A tyrosine in the middle of the binding site met three aromatic side chains and an aspartate from the starting binder. It belonged to the target, a DUF7674 domain-containing protein from Caulobacter, and the binder was a two-helix minibinder of 63 residues.

Target sequence: MHMETLIDGLIAAAPELAPRLAEHYADYDELLGYIFFSYDVVAQAVALHRGSDEDRVRLAAMLALMEQAWAEEGVSHVDAETVAVIALSFLESLDREALQALRPMLGPEMGRAADRYYLPQPPPTLGRRGAMLLRRIFPGFPKKA

Starting binder sequence: MRLSRKERRELRRELFTLMQLIAKRVFDAAYEAVAARSNPKEGYEAGRKAARRIRRELKKLVR

Modelled complex:
């Protein structure tokens, strides 16, 4: 999924992101996904989590769309950047308390990344290839074989 | 030394990613310096200002 397609879907779920995206383009003249997801998308997700039950339904839609983008990972450079932004900006920029609160709402890909790299966990056992997954996430994206 | 068209496209992509990561780190640093002393909103505004400035400077280097 291209990052712009993901952002369009996020705005459909949370229209409050539209003026923040417009401000982002006014600041930078281009999409800096690592900033937009680290600050604007994270702030919106936290705000929806703290809101009404309807807000949490909208948050679930945002999280499901990011999970879909991750699960649809292709071999293209564009798809890899979208996954990198979800991992290195969205998940990493949630503080520990917020990430723990959101954890039950995360799909399989985002949940595994949260459990392994951002929440406290024992080191993986030998043969689980944890170090290899970390390298896949940090220079780009994980691949599902 | 001369780069192929493919190698030049790959280099430009890598430089763009590097510029984004540098701008994010500058954002983070300005945010951290201000948010704790004031509030998260002022931290965010400081981050925007710093990232906009560093991104402008980095674009001069890449042309």
């Amino acid at each position: 999924m291209h990052m712009e397609t993901l952002i369009d879907g996020l705005i459909a779920a949370a229209p409050e992101l539209a003026p923040r995206l417009a401000e982002h383009y006014a600041d930078y003249d281009e999409l800096l996904g690592y900033i937009f997801f680290s600050y604007d998308v994270v702030a919106q997700a936290v705000a929806l989590h703290r809101g009404s039950d309807e807000d949490r339904v909208r948050l679930a839609a945002m999280l499901a769309l990011m999970e879909q983008a991750w699960a649809e990972e292709g071999v293209s450079h564009v798809d890899a950047e979208t996954v990198a932004v979800i991992a290195l900006s969205f998940l990493e920029s949630l503080d520990r308390e917020a990430l723990q609160a959101l954890r039950p709402m995360l799909g399989p890909e985002m949940g595994r990344a949260a459990d392994r790299y951002y929440l406290p966990q024992p080191p993986p056992t030998l043969g689980r290839r944890g170090a290899m997954l970390l390298r896949r996430i940090f220079p780009g994206f994980p691949k599902k074989a | 030394m001369r780069l192929s068209r493919k190698e030049r496209r790959e280099l430009r992509r890598e430089l763009f990613t590097l510029m984004q990561l540098i701008a994010k780190r500058v954002f983070d640093a300005a945010y951290e310096a201000v948010a704790a002393r004031s509030n998260p909103k002022e931290g965010y505004e400081a981050g925007r200002k710093a990232a906009r400035r560093i991104r402008r400077e980095l674009k001069k280097l890449v042309r």

That tyrosine, target Tyr39, lay against binder Phe27, Tyr31 and Tyr44 and formed a hydrogen bond with binder Asp28. Further along the binder's first helix, Phe16, Gln20, Leu21 and Lys24 covered the stretch around target Leu32 and Tyr34. On the second helix, Arg48, Arg52 and Arg55 formed salt bridges with an acidic strip made of target Glu23, Asp27 and Glu30.

All structures and effects described here were computed, and none was confirmed by experiment.

## Variant 1: K24D and R48N

Replacing binder Lys24 with aspartate and Arg48 with asparagine left predicted affinity about unchanged. Position 24 lost its contact with target Tyr34, and position 48 gave up salt bridges to target Glu23 and Asp27, resting instead on target Tyr117. The binder adopted a different pose, so the tie did not show that the old contacts were dispensable in the original one. The starting design was kept.

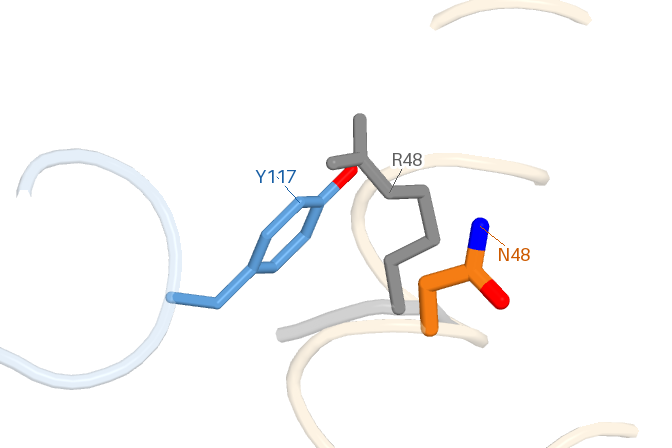
R48N near target Tyr117, with the old binder overlaid on the new pose; in the close-ups, old side chains are gray, new ones orange and target residues blue. These views use one predicted model apiece and draw its polar contacts as dashes; only those that persist from model to model count as bonds in the text.

## Variant 2: R13E and F16Y

With R13E and F16Y, predicted affinity fell sharply. Binder Arg13 had rested on target His77, and Phe16 on target Glu30 and Leu32, but the variant could not be placed reliably. A new negative charge near an acidic surface or an added hydroxyl on a packed ring could have been responsible.

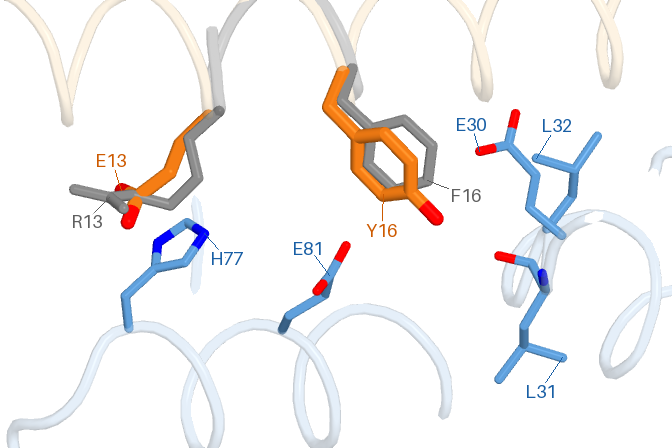
F16Y and R13E overlaid on the earlier pose, with target Glu30, Leu31, Leu32, His77 and Glu81.

## Variant 3: S38T and G43A

The predicted effect of S38T with G43A was negative. Neither binder residue had touched the target consistently, yet the pose became uncertain, so the contacts offered no explanation. Each replacement added a methyl group, which might have disturbed the binder's own packing.

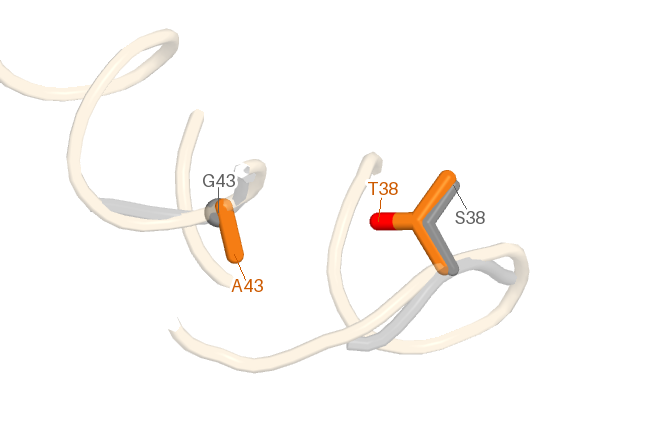
S38T and G43A overlaid on the earlier pose, with no target residue near enough to draw.

## Variant 4: R13N and A51I

Combining R13N and A51I gave a much poorer predicted binder. No dependable pose remained to show what became of the contacts from binder Arg13 to target His77 and from Ala51 to target Tyr28. Asparagine may have been too short for the first, or branched isoleucine too bulky for the second.

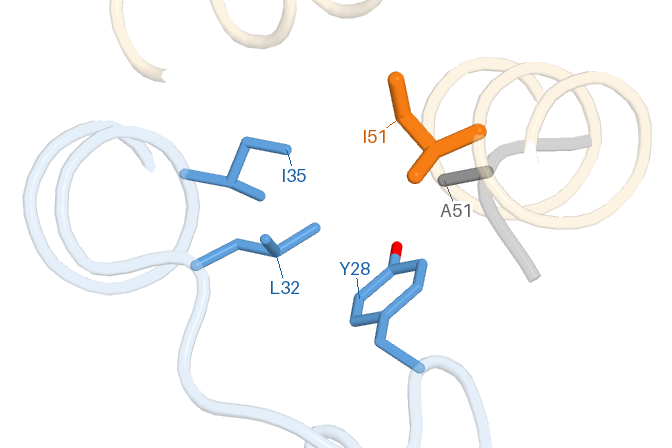
A51I beside target Tyr28, Leu32 and Ile35.

## Variant 5: R48H and R52N

Predicted affinity decreased steeply with R48H and R52N. Both binder arginines had formed salt bridges with target Asp27, and Arg48 also with target Glu23. Histidine and asparagine are shorter and largely uncharged, so weaker attraction to the acidic strip may explain why the variant found no clear placement.

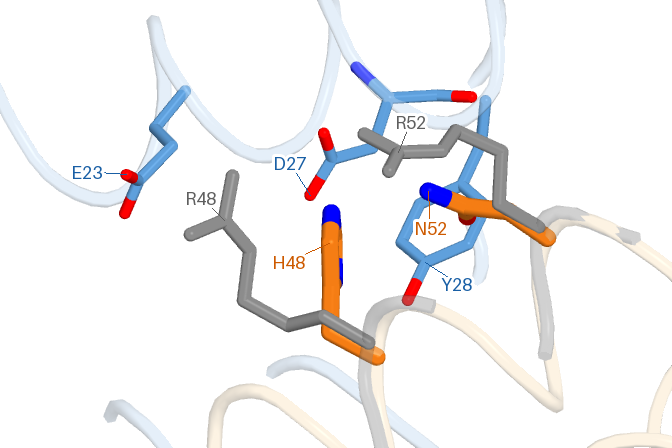
R48H and R52N overlaid on the earlier pose, with target Glu23, Asp27 and Tyr28.

## Variant 6: F27Q and R52Q

The variant carrying F27Q and R52Q was expected to be a far weaker binder. One glutamine displaced the ring lying on target Ile35 and Tyr39, and the other removed a charge paired with target Asp27. The pose was unresolved, and either loss could have accounted for that.

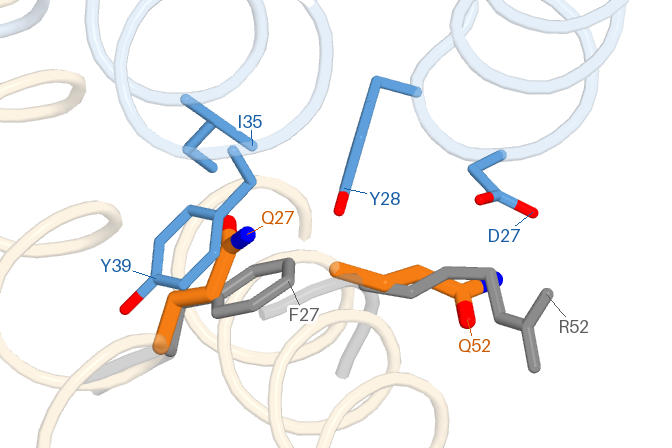
R52Q and F27Q overlaid on the earlier pose, with target Asp27, Tyr28, Ile35 and Tyr39.

## Variant 7: Y44R and R48K

Predicted affinity fell with Y44R and R48K. Binder Tyr44 had both leaned on target Tyr39 and hydrogen-bonded to target Asp40, while Arg48 had bridged target Glu23 and Asp27. The variant had no convincing pose, suggesting that extra positive charge could not make up for the altered side-chain shapes.

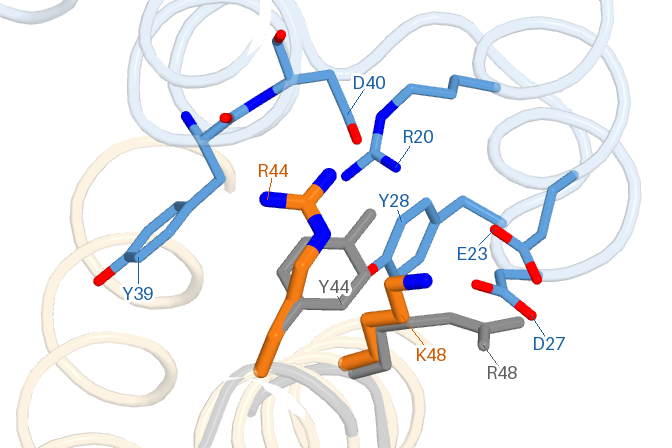
Y44R and R48K overlaid on the earlier pose, with target Arg20, Glu23, Asp27, Tyr28, Tyr39 and Asp40.

## Variant 8: Q20F and Y44E

Q20F with Y44E had a strongly negative predicted effect. Binder Gln20 had hydrogen-bonded to target Glu81 and the backbone of target Gly33, which a phenylalanine side chain cannot do. Glutamate at position 44 removed a ring and probably brought a like charge near target Asp40. With the placement uncertain, these remained inferences.

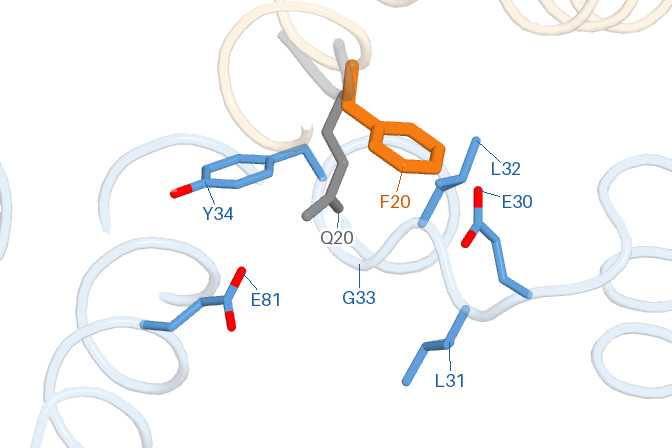
Q20F overlaid on the earlier pose, with target residues Glu30 through Tyr34 and Glu81.

## Variant 9: F27L and R52I

After F27L and R52I, predicted affinity decreased greatly. Leucine kept position 27 hydrophobic but offered no flat ring to target Ile35 and Tyr39, and isoleucine could not form a salt bridge with target Asp27. No trustworthy pose emerged, and the two effects could not be separated.

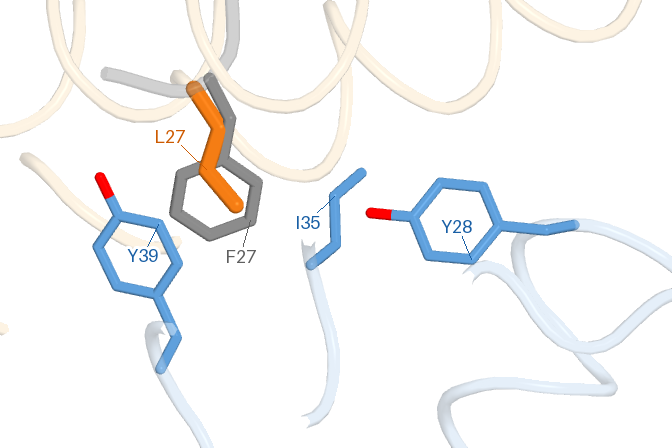
F27L overlaid on the earlier pose, with target Tyr28, Ile35 and Tyr39.

## Variant 10: E14A and E32N

Predicted affinity rose with E14A and E32N. Neither binder position made a lasting target contact before or after, so direct contacts did not explain the gain. Removing two negative charges may have suited the acidic site. Both replacements were carried forward in what became the best design so far.

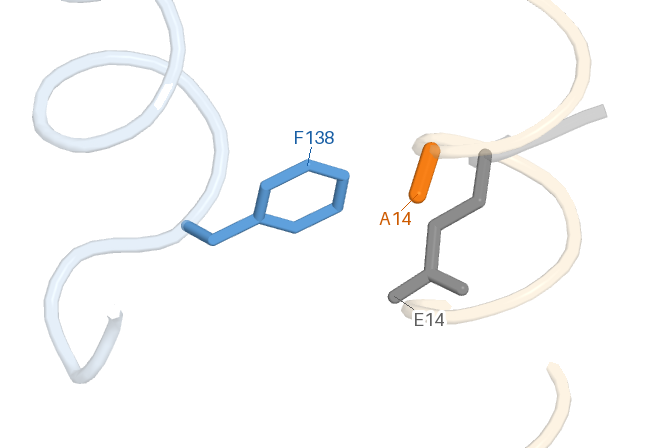
E14A with target Phe138.

## Variant 11: R55M and R63Q

Adding R55M and R63Q increased predicted affinity substantially. Binder Arg55 had formed a salt bridge with target Glu30 and a hydrogen bond to the backbone of target Tyr28. Met55 instead settled against target Leu32, while binder Lys59 took over the backbone bond and Arg52 lost its contact with target Tyr28.

A flexible, nonpolar side chain plausibly suited the leucine, with a neighbor covering the polar role. Position 63 stayed clear of the target, although R55M was never tested alone to confirm its share. This variant became the best design so far.

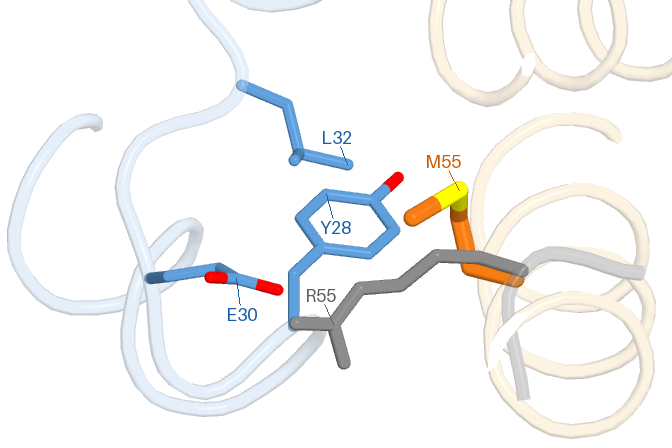
R55M among target Tyr28, Glu30 and Leu32.

## Variant 12: R25M and Y44D

R25M together with Y44D made a poorer predicted binder than the best design so far. Position 25 had no regular target contact in either form. Binder Asp44 only grazed target Arg20, abandoning the tyrosine's contacts with target Tyr39 and Asp40.

The losses spread: binder Tyr31 left target Tyr39, Phe27 left target Ile35, and Arg48 stopped lying against target Glu23. New contacts from binder Lys24 to target Tyr39 and from Arg13 to target His77 apparently did not compensate.

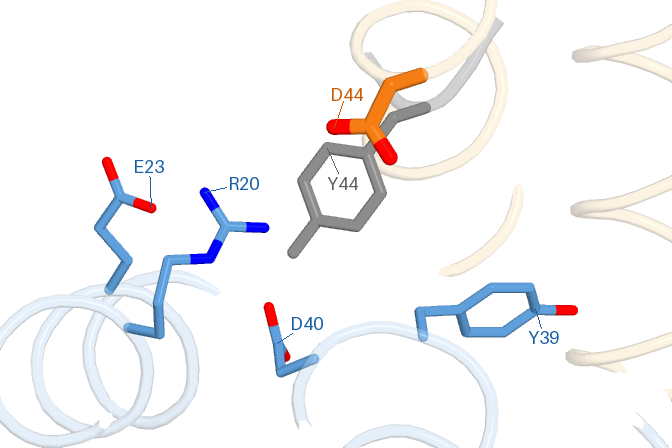
Y44D near target Arg20, Glu23, Tyr39 and Asp40.

## Variant 13: Y44R

On its own, Y44R made predicted affinity fall sharply. Binder Arg44 found no stable partner, even though target Asp40 offered an opposite charge. Binder Phe27 again lost target Ile35 and Tyr31 lost target Tyr39, while Lys24 reached target Tyr39 and Glu92. Seeing the same losses with either charge at position 44 suggested that the tyrosine held the surrounding aromatic cluster in place.

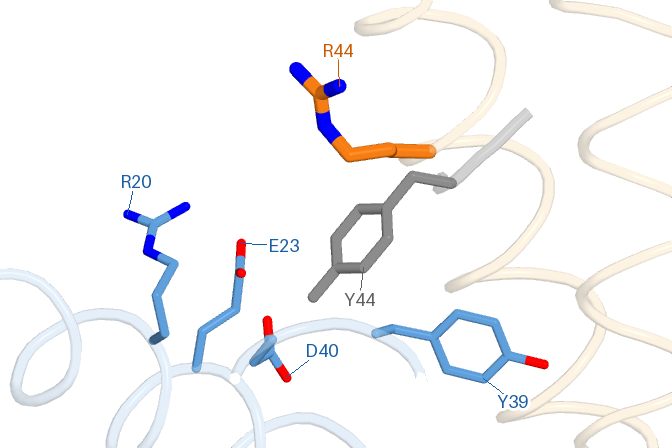
Y44R near target Arg20, Glu23, Tyr39 and Asp40.

## Variant 14: F16M and K24L

The predicted effect of F16M with K24L was roughly neutral. Binder Met16 only brushed target Glu30 and lost the phenylalanine's contact with target Leu32. Position 24 moved from target Ser38 to target Ile35 and Tyr39, reasonable partners for leucine. The pose shifted, and binder Arg13 engaged target His77. Gains and losses may have cancelled, and neither replacement was kept.

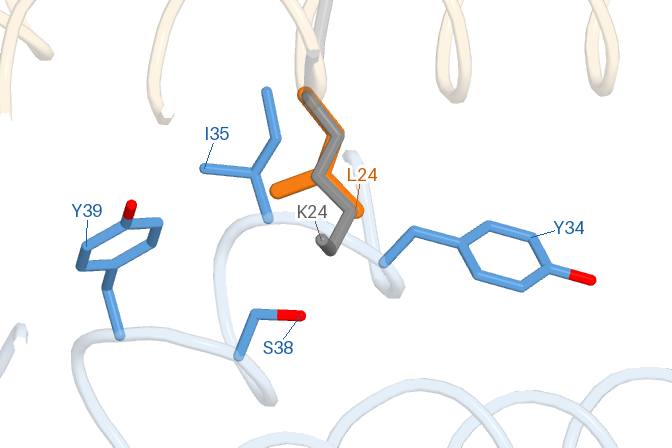
K24L with target Tyr34, Ile35, Ser38 and Tyr39, with the old binder overlaid on the new pose.

## Variant 15: A23E

The single replacement A23E was expected to give a much weaker binder. Binder Ala23 had made only slight contact with target Ile35, yet the variant had no reliable pose. Glutamate probably forced both bulk and charge into a tight, nonpolar space. Even a residue with little contact could matter by leaving room.

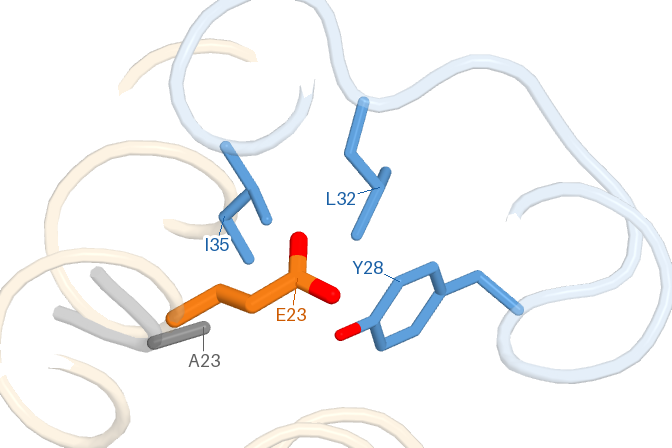
A23E overlaid on the earlier pose, with target Tyr28, Leu32 and Ile35.

## Variant 16: A29I

With A29I, predicted affinity increased. Neither side chain held a contact with the target, but binder Arg13, several turns away, gained packing and a hydrogen bond with target His77. The effect was presumably indirect, perhaps a small adjustment of the first helix. Ile29 was carried forward in the new best design so far.

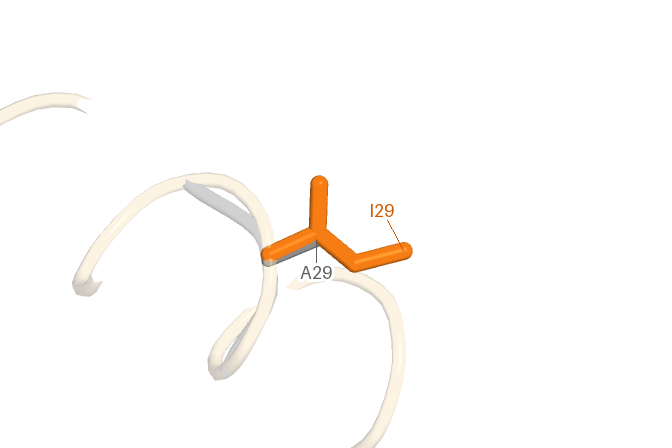
A29I with the old binder overlaid on the new pose and no target residue near enough to draw.

## Variant 17: Q20K and R48K

Q20K and R48K together decreased predicted affinity. Binder Lys20 still lay against target Leu32 and Tyr34 but lacked the glutamine's hydrogen bonds to the backbone of target Gly33 and Tyr34. Lys48 retained both salt bridges, which pointed tentatively to position 20 as the larger cost. Binder Arg13 also lost target His77 and Phe16 lost target Glu30, despite new salt bridges from binder Lys24 and Arg25 to target Glu92.

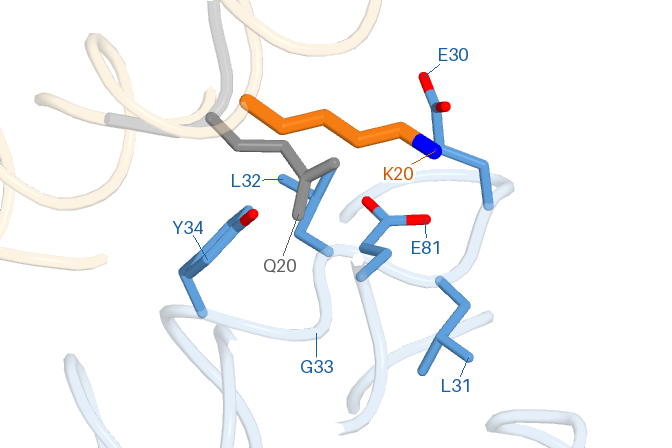
Q20K beside target residues Glu30 through Tyr34 and Glu81.

## Variant 18: L21M and F27V

The pair L21M and F27V gave a far poorer predicted binder. Binder Leu21 had rested on target Tyr34, and Phe27 on target Ile35 and Tyr39, but the variant's position could not be settled. Valine, much smaller than phenylalanine and less suited to a helix, was the likelier cause, though methionine could have contributed.

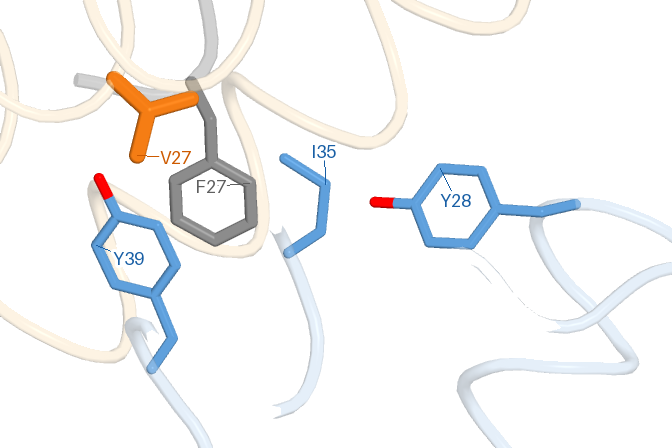
F27V with target Tyr28, Ile35 and Tyr39.

## Variant 19: F27M

F27M alone had a large negative predicted effect. Binder Met27 still reached target Ile35 and Tyr39, but hydrogen bonds from binder Asp28 to target Tyr39 and from Thr17 to target Glu81 disappeared. Binder Lys24 traded target Tyr34 for Glu92 and Ser93. Touching the same partners was evidently insufficient, and the rigid ring probably helped align the whole helix.

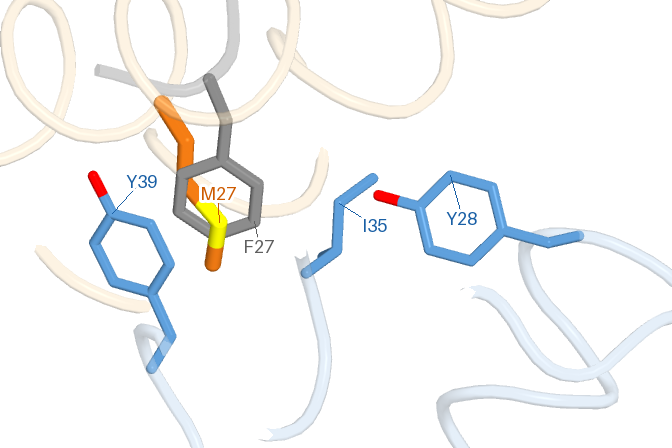
F27M with target Tyr28, Ile35 and Tyr39.

## The resulting design

The best design overall was variant 16, which carried E14A, A29I, E32N, R55M and R63Q. It had a confidently modelled interface and much higher predicted affinity than the start. Of the five replaced positions, only Met55 contacted the target consistently.

Final binder sequence: MRLSRKERRELRRALFTLMQLIAKRVFDIAYNAVAARSNPKEGYEAGRKAARRIMRELKKLVQ

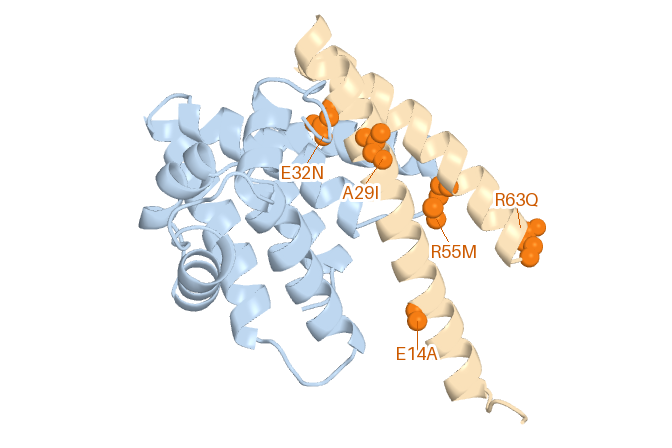
The final complex, with the target pale blue, the binder pale orange and side chains that differ from the start as orange spheres.

## What the predictions favored

The predictions favored an aromatic cluster around target Tyr39, built from binder Phe27, Tyr31 and Tyr44, with Asp28 supplying a hydrogen bond. Single replacements gave the clearest evidence for phenylalanine at 27, tyrosine at 44 and a small, uncharged side chain at 23.

Around target Leu32 and Tyr34, the preferred design combined nonpolar Phe16, Leu21 and Met55 with Gln20, whose amide bonded to the target backbone. Binder Thr17 and Arg13 added hydrogen bonds to target Glu81 and His77. Long, positive side chains at binder positions 48, 52 and 59 faced the target's acidic strip, with small Ala51 against target Tyr28, although paired replacements left their individual importance uncertain.

The changes to avoid, on these predictions, were removing the ring at binder position 27 or 44, putting glutamate at 23 and, less certainly, losing the amide at 20 or the arginine at 52. Fewer acidic residues on the binder appeared helpful, but new salt bridges did not rescue variants that disturbed the central packing and hydrogen bonds.